Target, a carrier domain-containing protein from unclassified Herbaspirillum: MAAAQSEIAQLILDSLREFFDEKKLPVPATLGLDSTFLQGDLPMDSLDLAVFLLILEEKTGRDPFRDGFRSFNTVADLVAIYAEQ
Starting binder, a nanobody (VHH) numbered sequentially from its first residue: QVQLVETGGGLVQAGGSLRLSCVASGGIDSIVLWGWFRQAPGKERDFVAGIDRYDNPAYYQDSVKGRFTISRDNAKNTVYLQMNSLKPEDTAVYYCKALYLQVDPGWGIQSVWGRGTLVTVSS

Here is the predicted structure of the unmutated complex.
């Protein structure tokens, strides 16, 4: 369903913008669904990602990582994980 | 597999102090972030404090800053939450959480939660 996934995509992208702003880092000009985490386009290490996931849990009330290992490369991948619910 | 056990909850009067402990066992080398969360009756689970495996500053919810301190003892695989100046609104079940990264055969992220420990703050 495109509407629910679109809402989740907007939430994640907005949360990334807030995250970079709070860390006083410039928001990457190419930030979008194709942006990559860990060893990728976003200026985040594994700790930054862990903290970001904590922020998403607080905003969504969901922890999709509770029941098993999940991996993702792009923002779109993370959107899909949160859209499963 | 990481397993978490919380202890240290109990009944305390307002203005008092408690120290919670969370002992981790299993594949603890993979833990990148520990956190404390709490859930008051009829409320959603709420973040309290977090600490990573490096020397970065701890993270706190605004309502507990200056009153609560999270710390870790790597030799004991234990994370603590020192709670001072307790208020009735701090009454909740407190949960420990670990976020861990596993890299075999490929990387993955998982979280694990403890069963919780009850803290009751009487007025």
């Amino acid at each position: 369903m495109a509407a629910a996934q679109s809402e989740i995509a907007q939430l994640i992208l907005d949360s990334l913008r807030e995250f970079f702003d709070e860390k006083k880092l410039p928001v990457p000009a190419t930030l979008g669904l194709d942006s990559t985490f860990l060893q990728g386009d976003l200026p985040m290490d594994s700790l930054d990602l862990a903290v970001f996931l904590l922020i998403l849990e607080e905003k969504t009330g969901r922890d999709p990582f509770r029941d098993g290992f999940r991996s993702f490369n792009t923002v779109a991948d993370l959107v899909a994980i949160y859209a499963e619910q | 597999q990481v397993q978490l056990v919380e202890t240290g909850g109990g009944l305390v009067q307002a203005g008092g102090s408690l120290r919670l402990s969370c002992v981790a066992s299993g594949g603890i080398d993979s833990i990148v972030l520990w956190g404390w969360f709490r859930q008051a009756p009829g409320k959603e689970r709420d973040f309290v404090a977090g600490i990573d495996r490096y020397d970065n500053p701890a993270y706190y919810q605004d309502s507990v800053k200056g009153r609560f301190t999270i710390s870790r003892d790597n030799a004991k695989n234990t994370v603590y939450l020192q709670m001072n100046s307790l208020k009735p609104e701090d009454t909740a079940v407190y949960y420990c959480k670990a976020l861990y990264l596993q890299v075999d055969p490929g990387w993955g992220i998982q979280s694990v939660w403890g069963r919780g420990t009850l803290v009751t703050v009487s007025s």
Every structure and every outcome below is computed by a structure prediction model, and none has been tested in the laboratory.

Mutant 1: D52L

What happens when an acidic side chain in CDR2 becomes a greasy one? In the starting design, the binder's D52 rests against the target's L47.

Result: The substitution is predicted to be beneficial, and L52 joins the baseline. It keeps the contact with target L47 and adds one with target V51, while the binder's Y59 now also reaches target L54. A likely reason is that a nonpolar side chain suits these nonpolar neighbors better than a charged one.

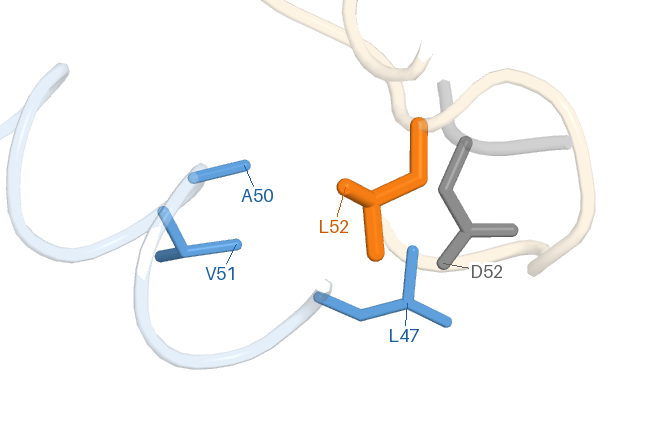
D52L beside target residues L47, A50 and V51, with the old side chain in gray, the new one in orange and the target in blue. Only one of the repeated predictions is pictured each time, with dashes for its possible hydrogen bonds; only those that persist from model to model count as bonds in the text.

Mutant 2: L33I + L52F

Can two hydrophobic positions be reshaped together while staying hydrophobic? In the baseline, CDR1 residue L33 touches target A50 and L54, and CDR2 residue L52 touches target L47 and V51.

Result: Predicted affinity falls sharply, so the baseline keeps both leucines. The model no longer places the binder with confidence, leaving no new contacts to interpret. Since all the side chains involved are nonpolar, shape may matter more than polarity here, but the pair cannot be separated.

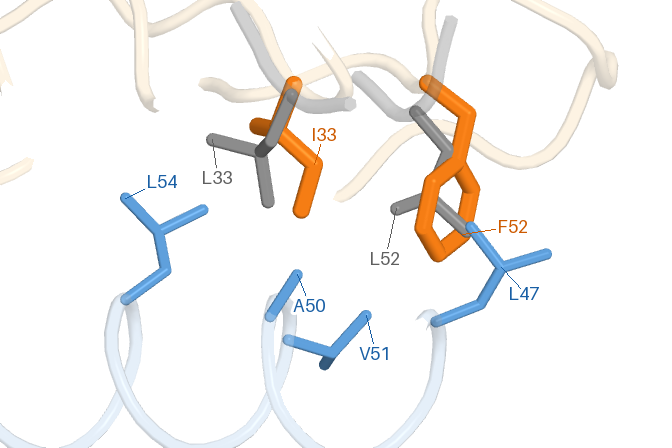
L33I and L52F near target residues L47, A50, V51 and L54.

Mutant 3: Y59F

Does the hydroxyl of Y59 matter? This CDR2 tyrosine packs against target V51 and L54, and the substitution removes only its hydroxyl group.

Result: The substitution is predicted to be neutral, and the baseline retains Y59. F59 still meets target V51 but loses L54, with small rearrangements among the CDR3 contacts. The hydroxyl makes no hydrogen bond to the target in the baseline model, which probably explains why its loss costs little.

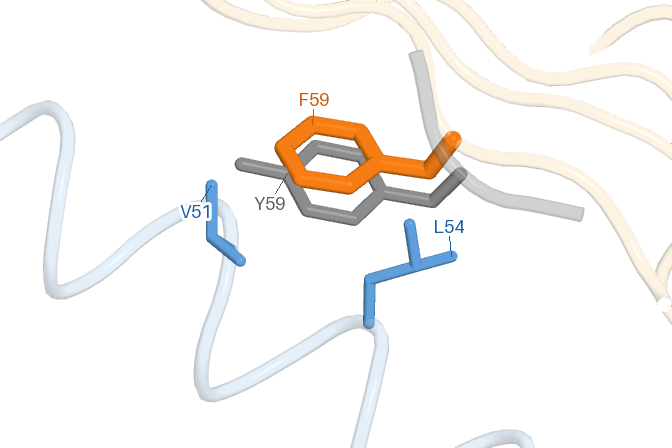
Y59F against target residues V51 and L54.

Mutant 4: L101F

Is there any advantage to a larger, aromatic side chain at position 101? The baseline's L101, in CDR3, lies against target S46.

Result: No real change in predicted affinity; the baseline stays as it is. F101 keeps the same neighbor, S46, while the binder's I109 loses its contact with target L49. The added ring finds no new partner, which plausibly leaves it with little to contribute.

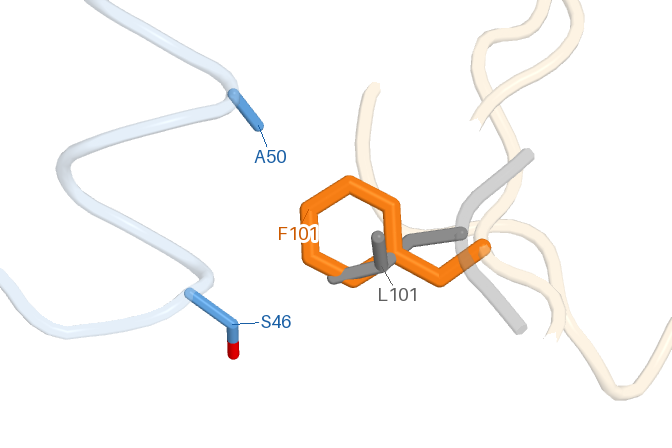
L101F near target residues S46 and A50.

Mutant 5: K97H

Can histidine stand in for lysine at position 97? The CDR3 residue K97 forms salt bridges with two acidic target residues, E57 and D63, and also packs against E57.

Result: The substitution is predicted to be strongly deleterious, and K97 remains in the baseline. The binder's placement is no longer confident, so its new contacts cannot be read. Histidine is mostly uncharged at neutral pH, so it probably answers the two acids less well than lysine does.

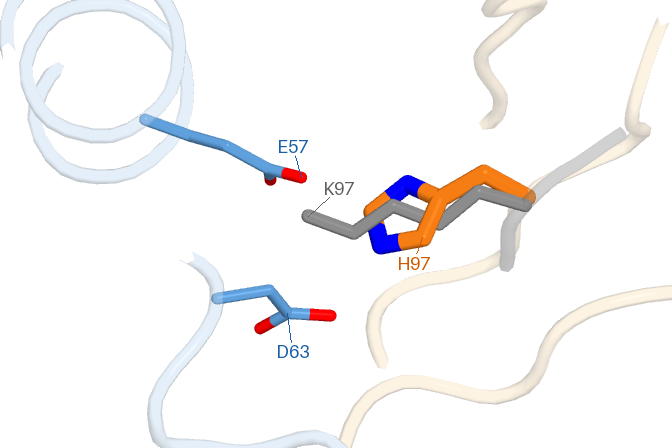
K97H facing target residues E57 and D63.

Mutant 6: W107V + I109M

How much does the exact shape of two CDR3 side chains matter? W107 touches target L38, L49, S71 and F72. I109 packs against target L49, L53, F65 and F72, and its backbone hydrogen-bonds with the backbone of target R70.

Result: Taken together, the substitutions are predicted to be neutral, and neither is carried forward. V107 gives up S71 but gains a backbone hydrogen bond with target F72, while M109 keeps all of I109's contacts. The largely preserved nonpolar contact probably accounts for the even result.

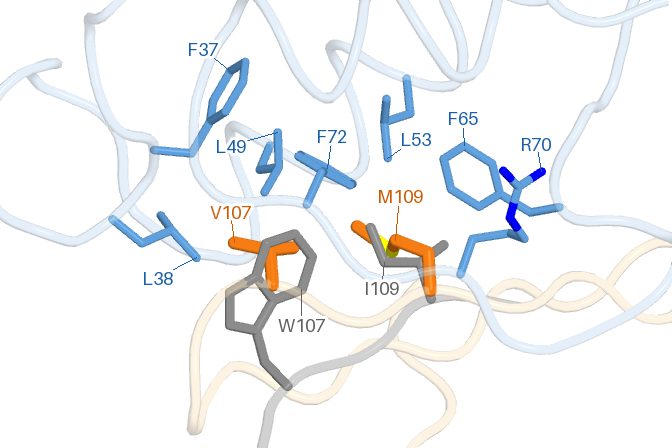
W107V and I109M among target residues F37, L38, L49, L53, F65, R70 and F72.

Mutant 7: Y59D

What if position 59 carries a negative charge? The baseline's Y59 packs against target V51 and L54.

Result: Predicted affinity falls, and the tyrosine stays in the baseline. D59 loses both nonpolar contacts and sits close to target E58, which is also acidic. Repulsion between like charges is a likely contributor, and a few small gains elsewhere in CDR3 do not make up for it.

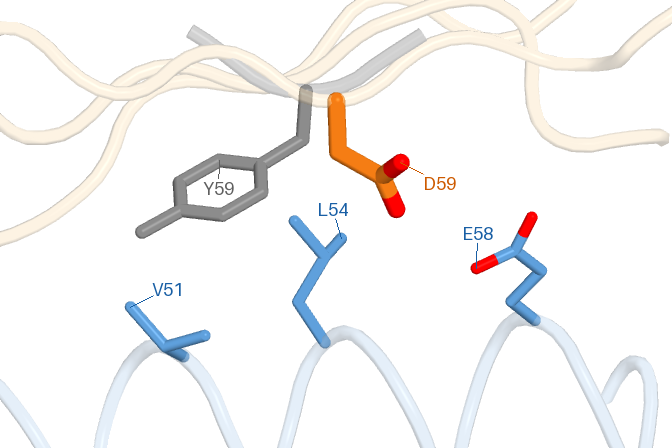
Y59D near target residues V51, L54 and E58.

Mutant 8: L101M + S111R

Can CDR3 take a flexible methionine at 101 together with a long, positively charged arginine at 111? L101 touches target S46. The side chain of S111 hydrogen-bonds to target D63 and to the backbone of target R66, while its own backbone pairs with that of target F65.

Result: The pair is predicted to be strongly deleterious, and the baseline is unchanged. No trustworthy placement emerges. Arginine's bulk and its charge, so near target R66, may be a poor match for the space serine occupies, but this mutant alone cannot assign the loss to either substitution.

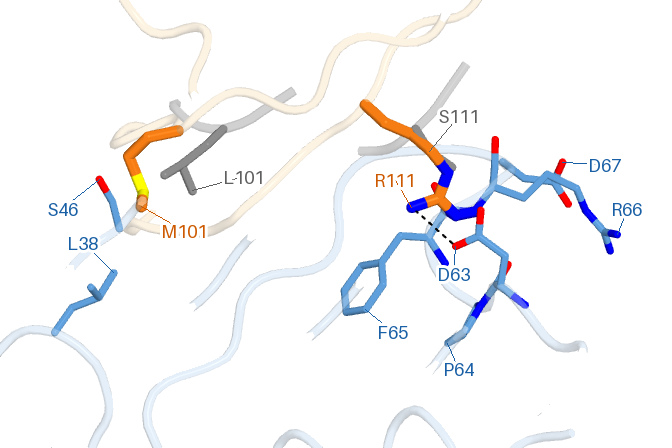
L101M and S111R near target residues L38, S46, D63, P64, F65, R66 and D67.

Mutant 9: S111G

What does the small side chain of S111 contribute? Glycine removes it entirely, along with its hydrogen bonds to target D63 and to the backbone of target R66.

Result: Predicted affinity drops by a large margin, so S111 stays. The model gives no dependable pose for the mutant. With only one position altered, the loss traces to this substitution, and the missing hydroxyl, which can no longer hydrogen-bond, is the likely reason.

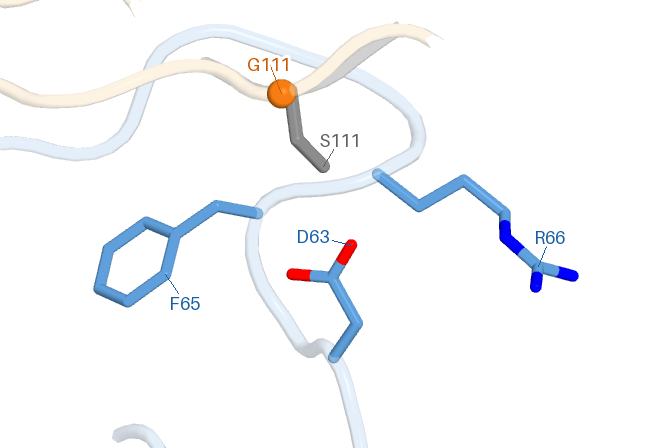
S111G near target residues D63, F65 and R66.

Mutant 10: Y59W + W107F

Can one aromatic residue replace another at two positions at once? Y59 packs against target V51 and L54, and W107 touches target L38, L49, S71 and F72.

Result: This mutant is predicted to be deleterious, and the baseline keeps Y59 and W107. W59 holds both of its contacts; F107 loses only S71, and the binder's I109 lets go of target L49. These modest changes do not clearly explain the drop, nor do they show which substitution causes it.

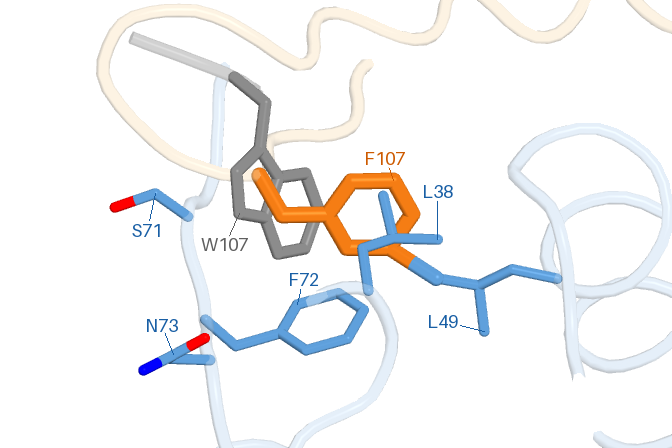
The W107F half of the pair, near target residues L38, L49, S71, F72 and N73.

Mutant 11: I109F

Does position 109 have a use for an aromatic ring? I109 packs against target L49, L53, F65 and F72, with a backbone hydrogen bond to target R70.

Result: The substitution is predicted to be beneficial, and F109 joins L52 in the baseline. It keeps every contact of I109 and adds target A50, although Y59, L101 and W107 each lose one contact. A larger nonpolar side chain probably covers more of this hydrophobic surface.

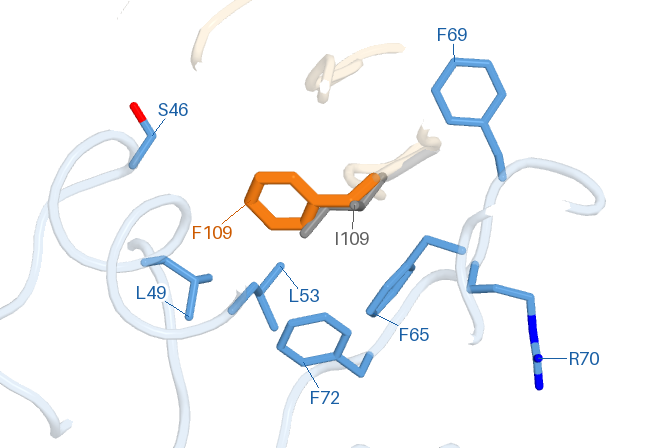
I109F among target residues S46, L49, L53, F65, F69, R70 and F72.

Mutant 12: W107P

Is a bulky tryptophan needed at position 107? In the updated baseline, W107 touches only target L38.

Result: Predicted affinity barely moves, and the baseline keeps W107. P107 still meets target L38 and gains a backbone hydrogen bond with target F72, while the side chain of S111 picks up one to the backbone of target F65. Keeping the L38 contact may be enough at this position.

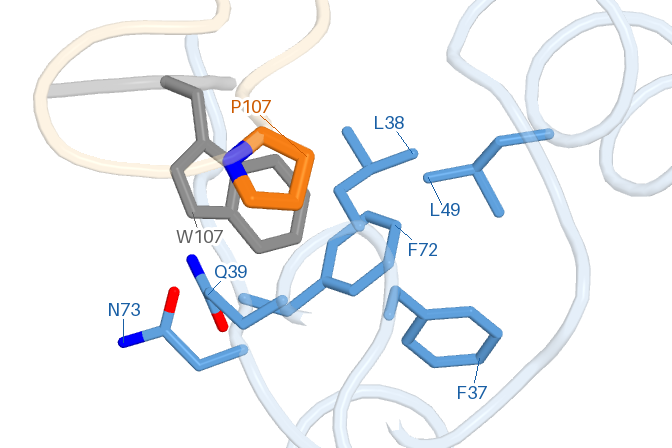
W107P near target residues F37, L38, Q39, L49, F72 and N73.

Mutant 13: V32R

Can a positive charge in CDR1 find a partner? The baseline's V32 makes only slight contact with target L47 and A50.

Result: The substitution is predicted to be deleterious, and V32 stays. R32 does gain a hydrogen bond to target S46 and packs against target L47, yet F109 loses target A50. Placing a charged group beside nonpolar residues probably costs more than the new hydrogen bond returns.

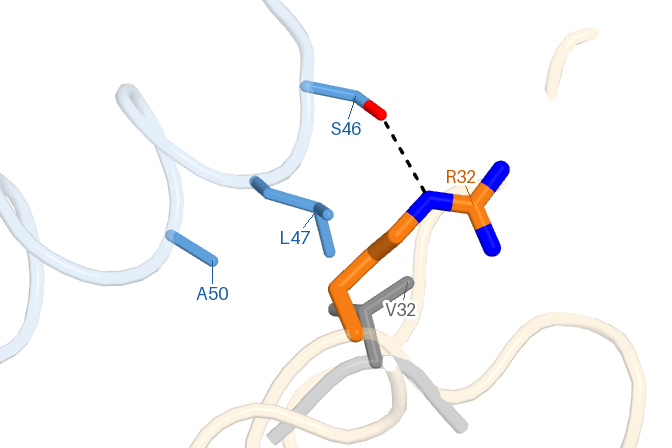
V32R near target residues S46, L47 and A50.

Mutant 14: Q102A

Does the polar end of Q102 earn its place? This CDR3 residue packs against target F69.

Result: The model sees no meaningful difference, and Q102 remains in the baseline. A102 still touches target F69. The glutamine makes no hydrogen bond to the target in the model, so trimming it plausibly costs little.

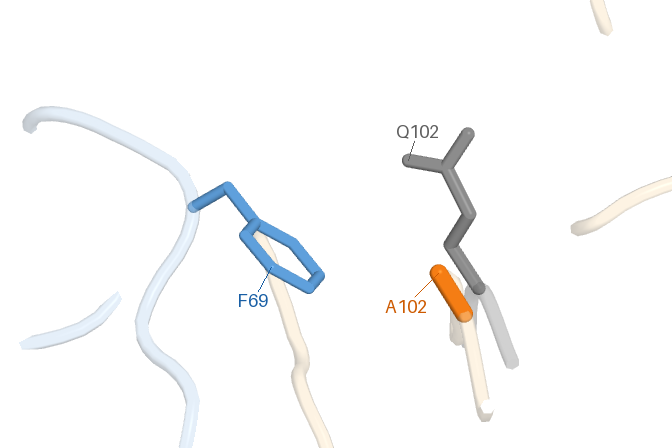
Q102A against target residue F69.

Mutant 15: Q110A

What if the same trimming is done at position 110? Q110, also in CDR3, lies against target G68 and F69.

Result: This substitution, too, is predicted to be neutral, and the baseline does not take it up. A110 keeps target F69 but loses G68. As at position 102, no hydrogen bond to the target is given up, which fits the small effect.

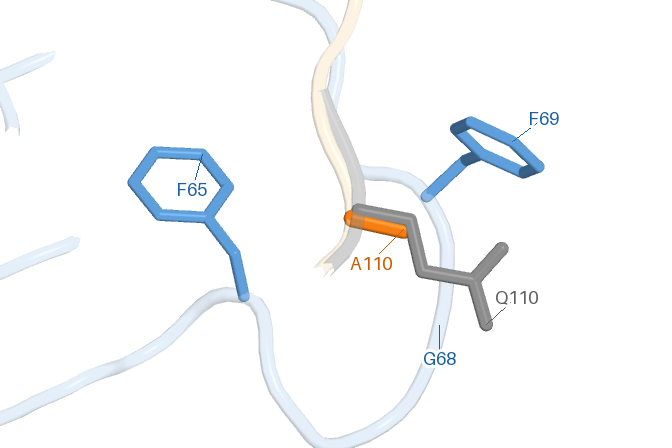
Q110A near target residues F65, G68 and F69.

Mutant 16: L99G + F109N

How does the interface respond when two CDR3 positions lose their hydrophobic side chains? L99 packs against target A50. F109 packs against target L49, A50, L53, F65 and F72, and its backbone bonds with that of target R70.

Result: Predicted affinity falls steeply, and the baseline keeps L99 and F109. The binder no longer settles into a confident position. Losing nonpolar contact is the likely cause, though the shares of the two substitutions remain unknown.

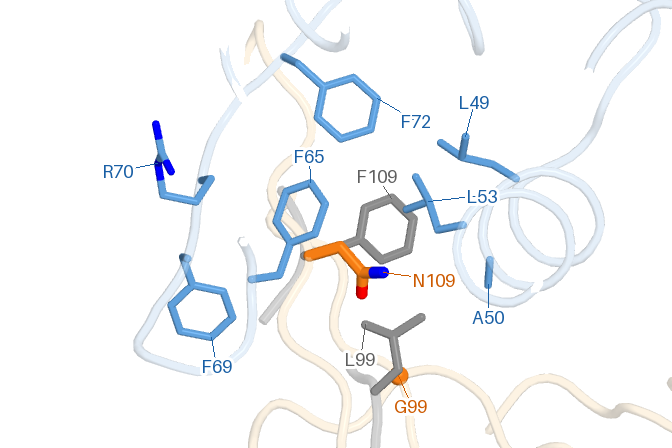
L99G and F109N among target residues L49, A50, L53, F65, F69, R70 and F72.

Mutant 17: L52I

Does a branched side chain suit position 52 as well as leucine does? L52 touches target L47 and V51.

Result: The substitution is predicted to be neutral, and leucine stays in the baseline. I52 keeps target L47 but loses V51, while V32 moves into fuller contact with target L47 and A50. Isoleucine is as nonpolar as leucine and similar in size, which probably explains the tie.

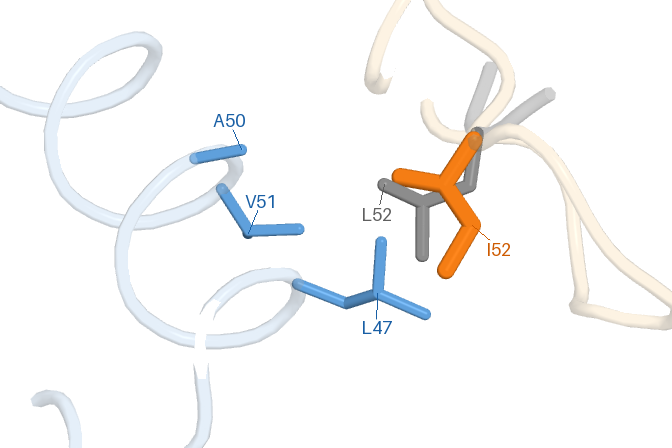
L52I near target residues L47, A50 and V51.

Mutant 18: Y100L + Q110A

What happens when tyrosine at 100 gives way to leucine while alanine replaces glutamine at 110? Y100 packs against target F69, and Q110 against target G68 and F69.

Result: The pair is predicted to be beneficial, and both substitutions enter the baseline. L100 and A110 keep the same target neighbors as before, so the contacts do not explain the gain. Q110A alone is neutral on this same baseline, which points to Y100L or to the combination, but Y100L is not tested by itself.

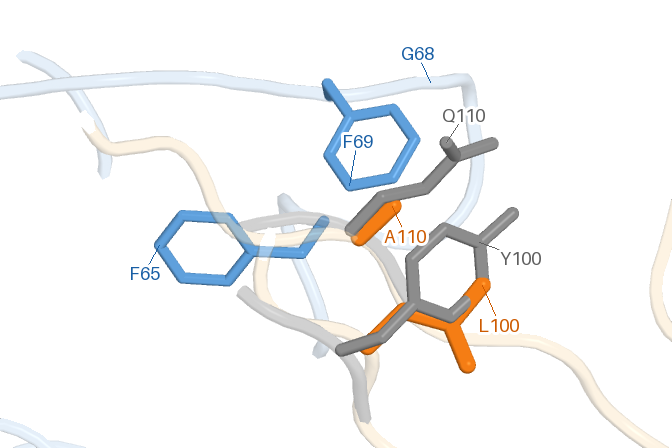
Y100L and Q110A near target residues F65, G68 and F69.

The overall best

The best design carries D52L, I109F, Y100L and Q110A, and its predicted affinity is far above that of the starting nanobody.

Final binder: QVQLVETGGGLVQAGGSLRLSCVASGGIDSIVLWGWFRQAPGKERDFVAGILRYDNPAYYQDSVKGRFTISRDNAKNTVYLQMNSLKPEDTAVYYCKALLLQVDPGWGFASVWGRGTLVTVSS

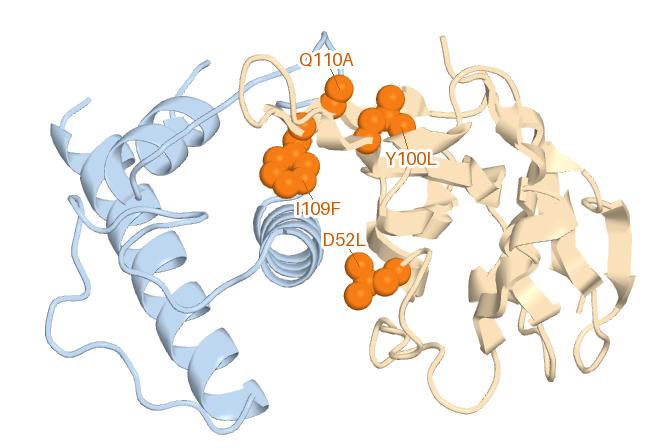
The whole final complex, with the target in pale blue, the binder in pale orange and the side chains that differ from the start as orange spheres.

What this target wants from a binder

The predictions favor a hydrophobic center flanked by a few exact polar contacts. Position 109 faces target L49, A50, L53 and F65, and phenylalanine is the best residue tried there. Position 52 favors leucine or isoleucine beside target L47; phenylalanine appears only in a failed pair, so its own effect is open. L33 and L99 also serve the nonpolar surface, though they are changed only in failed pairs.

The polar contacts look less forgiving. K97 answers target E57 and D63, and histidine is a poor substitute. S111 needs its small hydroxyl side chain: glycine fails alone, and arginine fails alongside L101M.

Other positions are more tolerant. Alanine is acceptable at 102 and 110 near target F69, and proline at 107 beside target L38. Phenylalanine does as well as tyrosine at 59 and as leucine at 101. Leucine at 100 is promising, but its separate effect is unproven.

What to avoid, by these predictions, is an acid at 59, close to target E58, and a positive charge at 32, beside target L47 and A50. A new hydrogen bond does not guarantee a gain, as V32R shows, and swaps that look conservative can still fail when paired.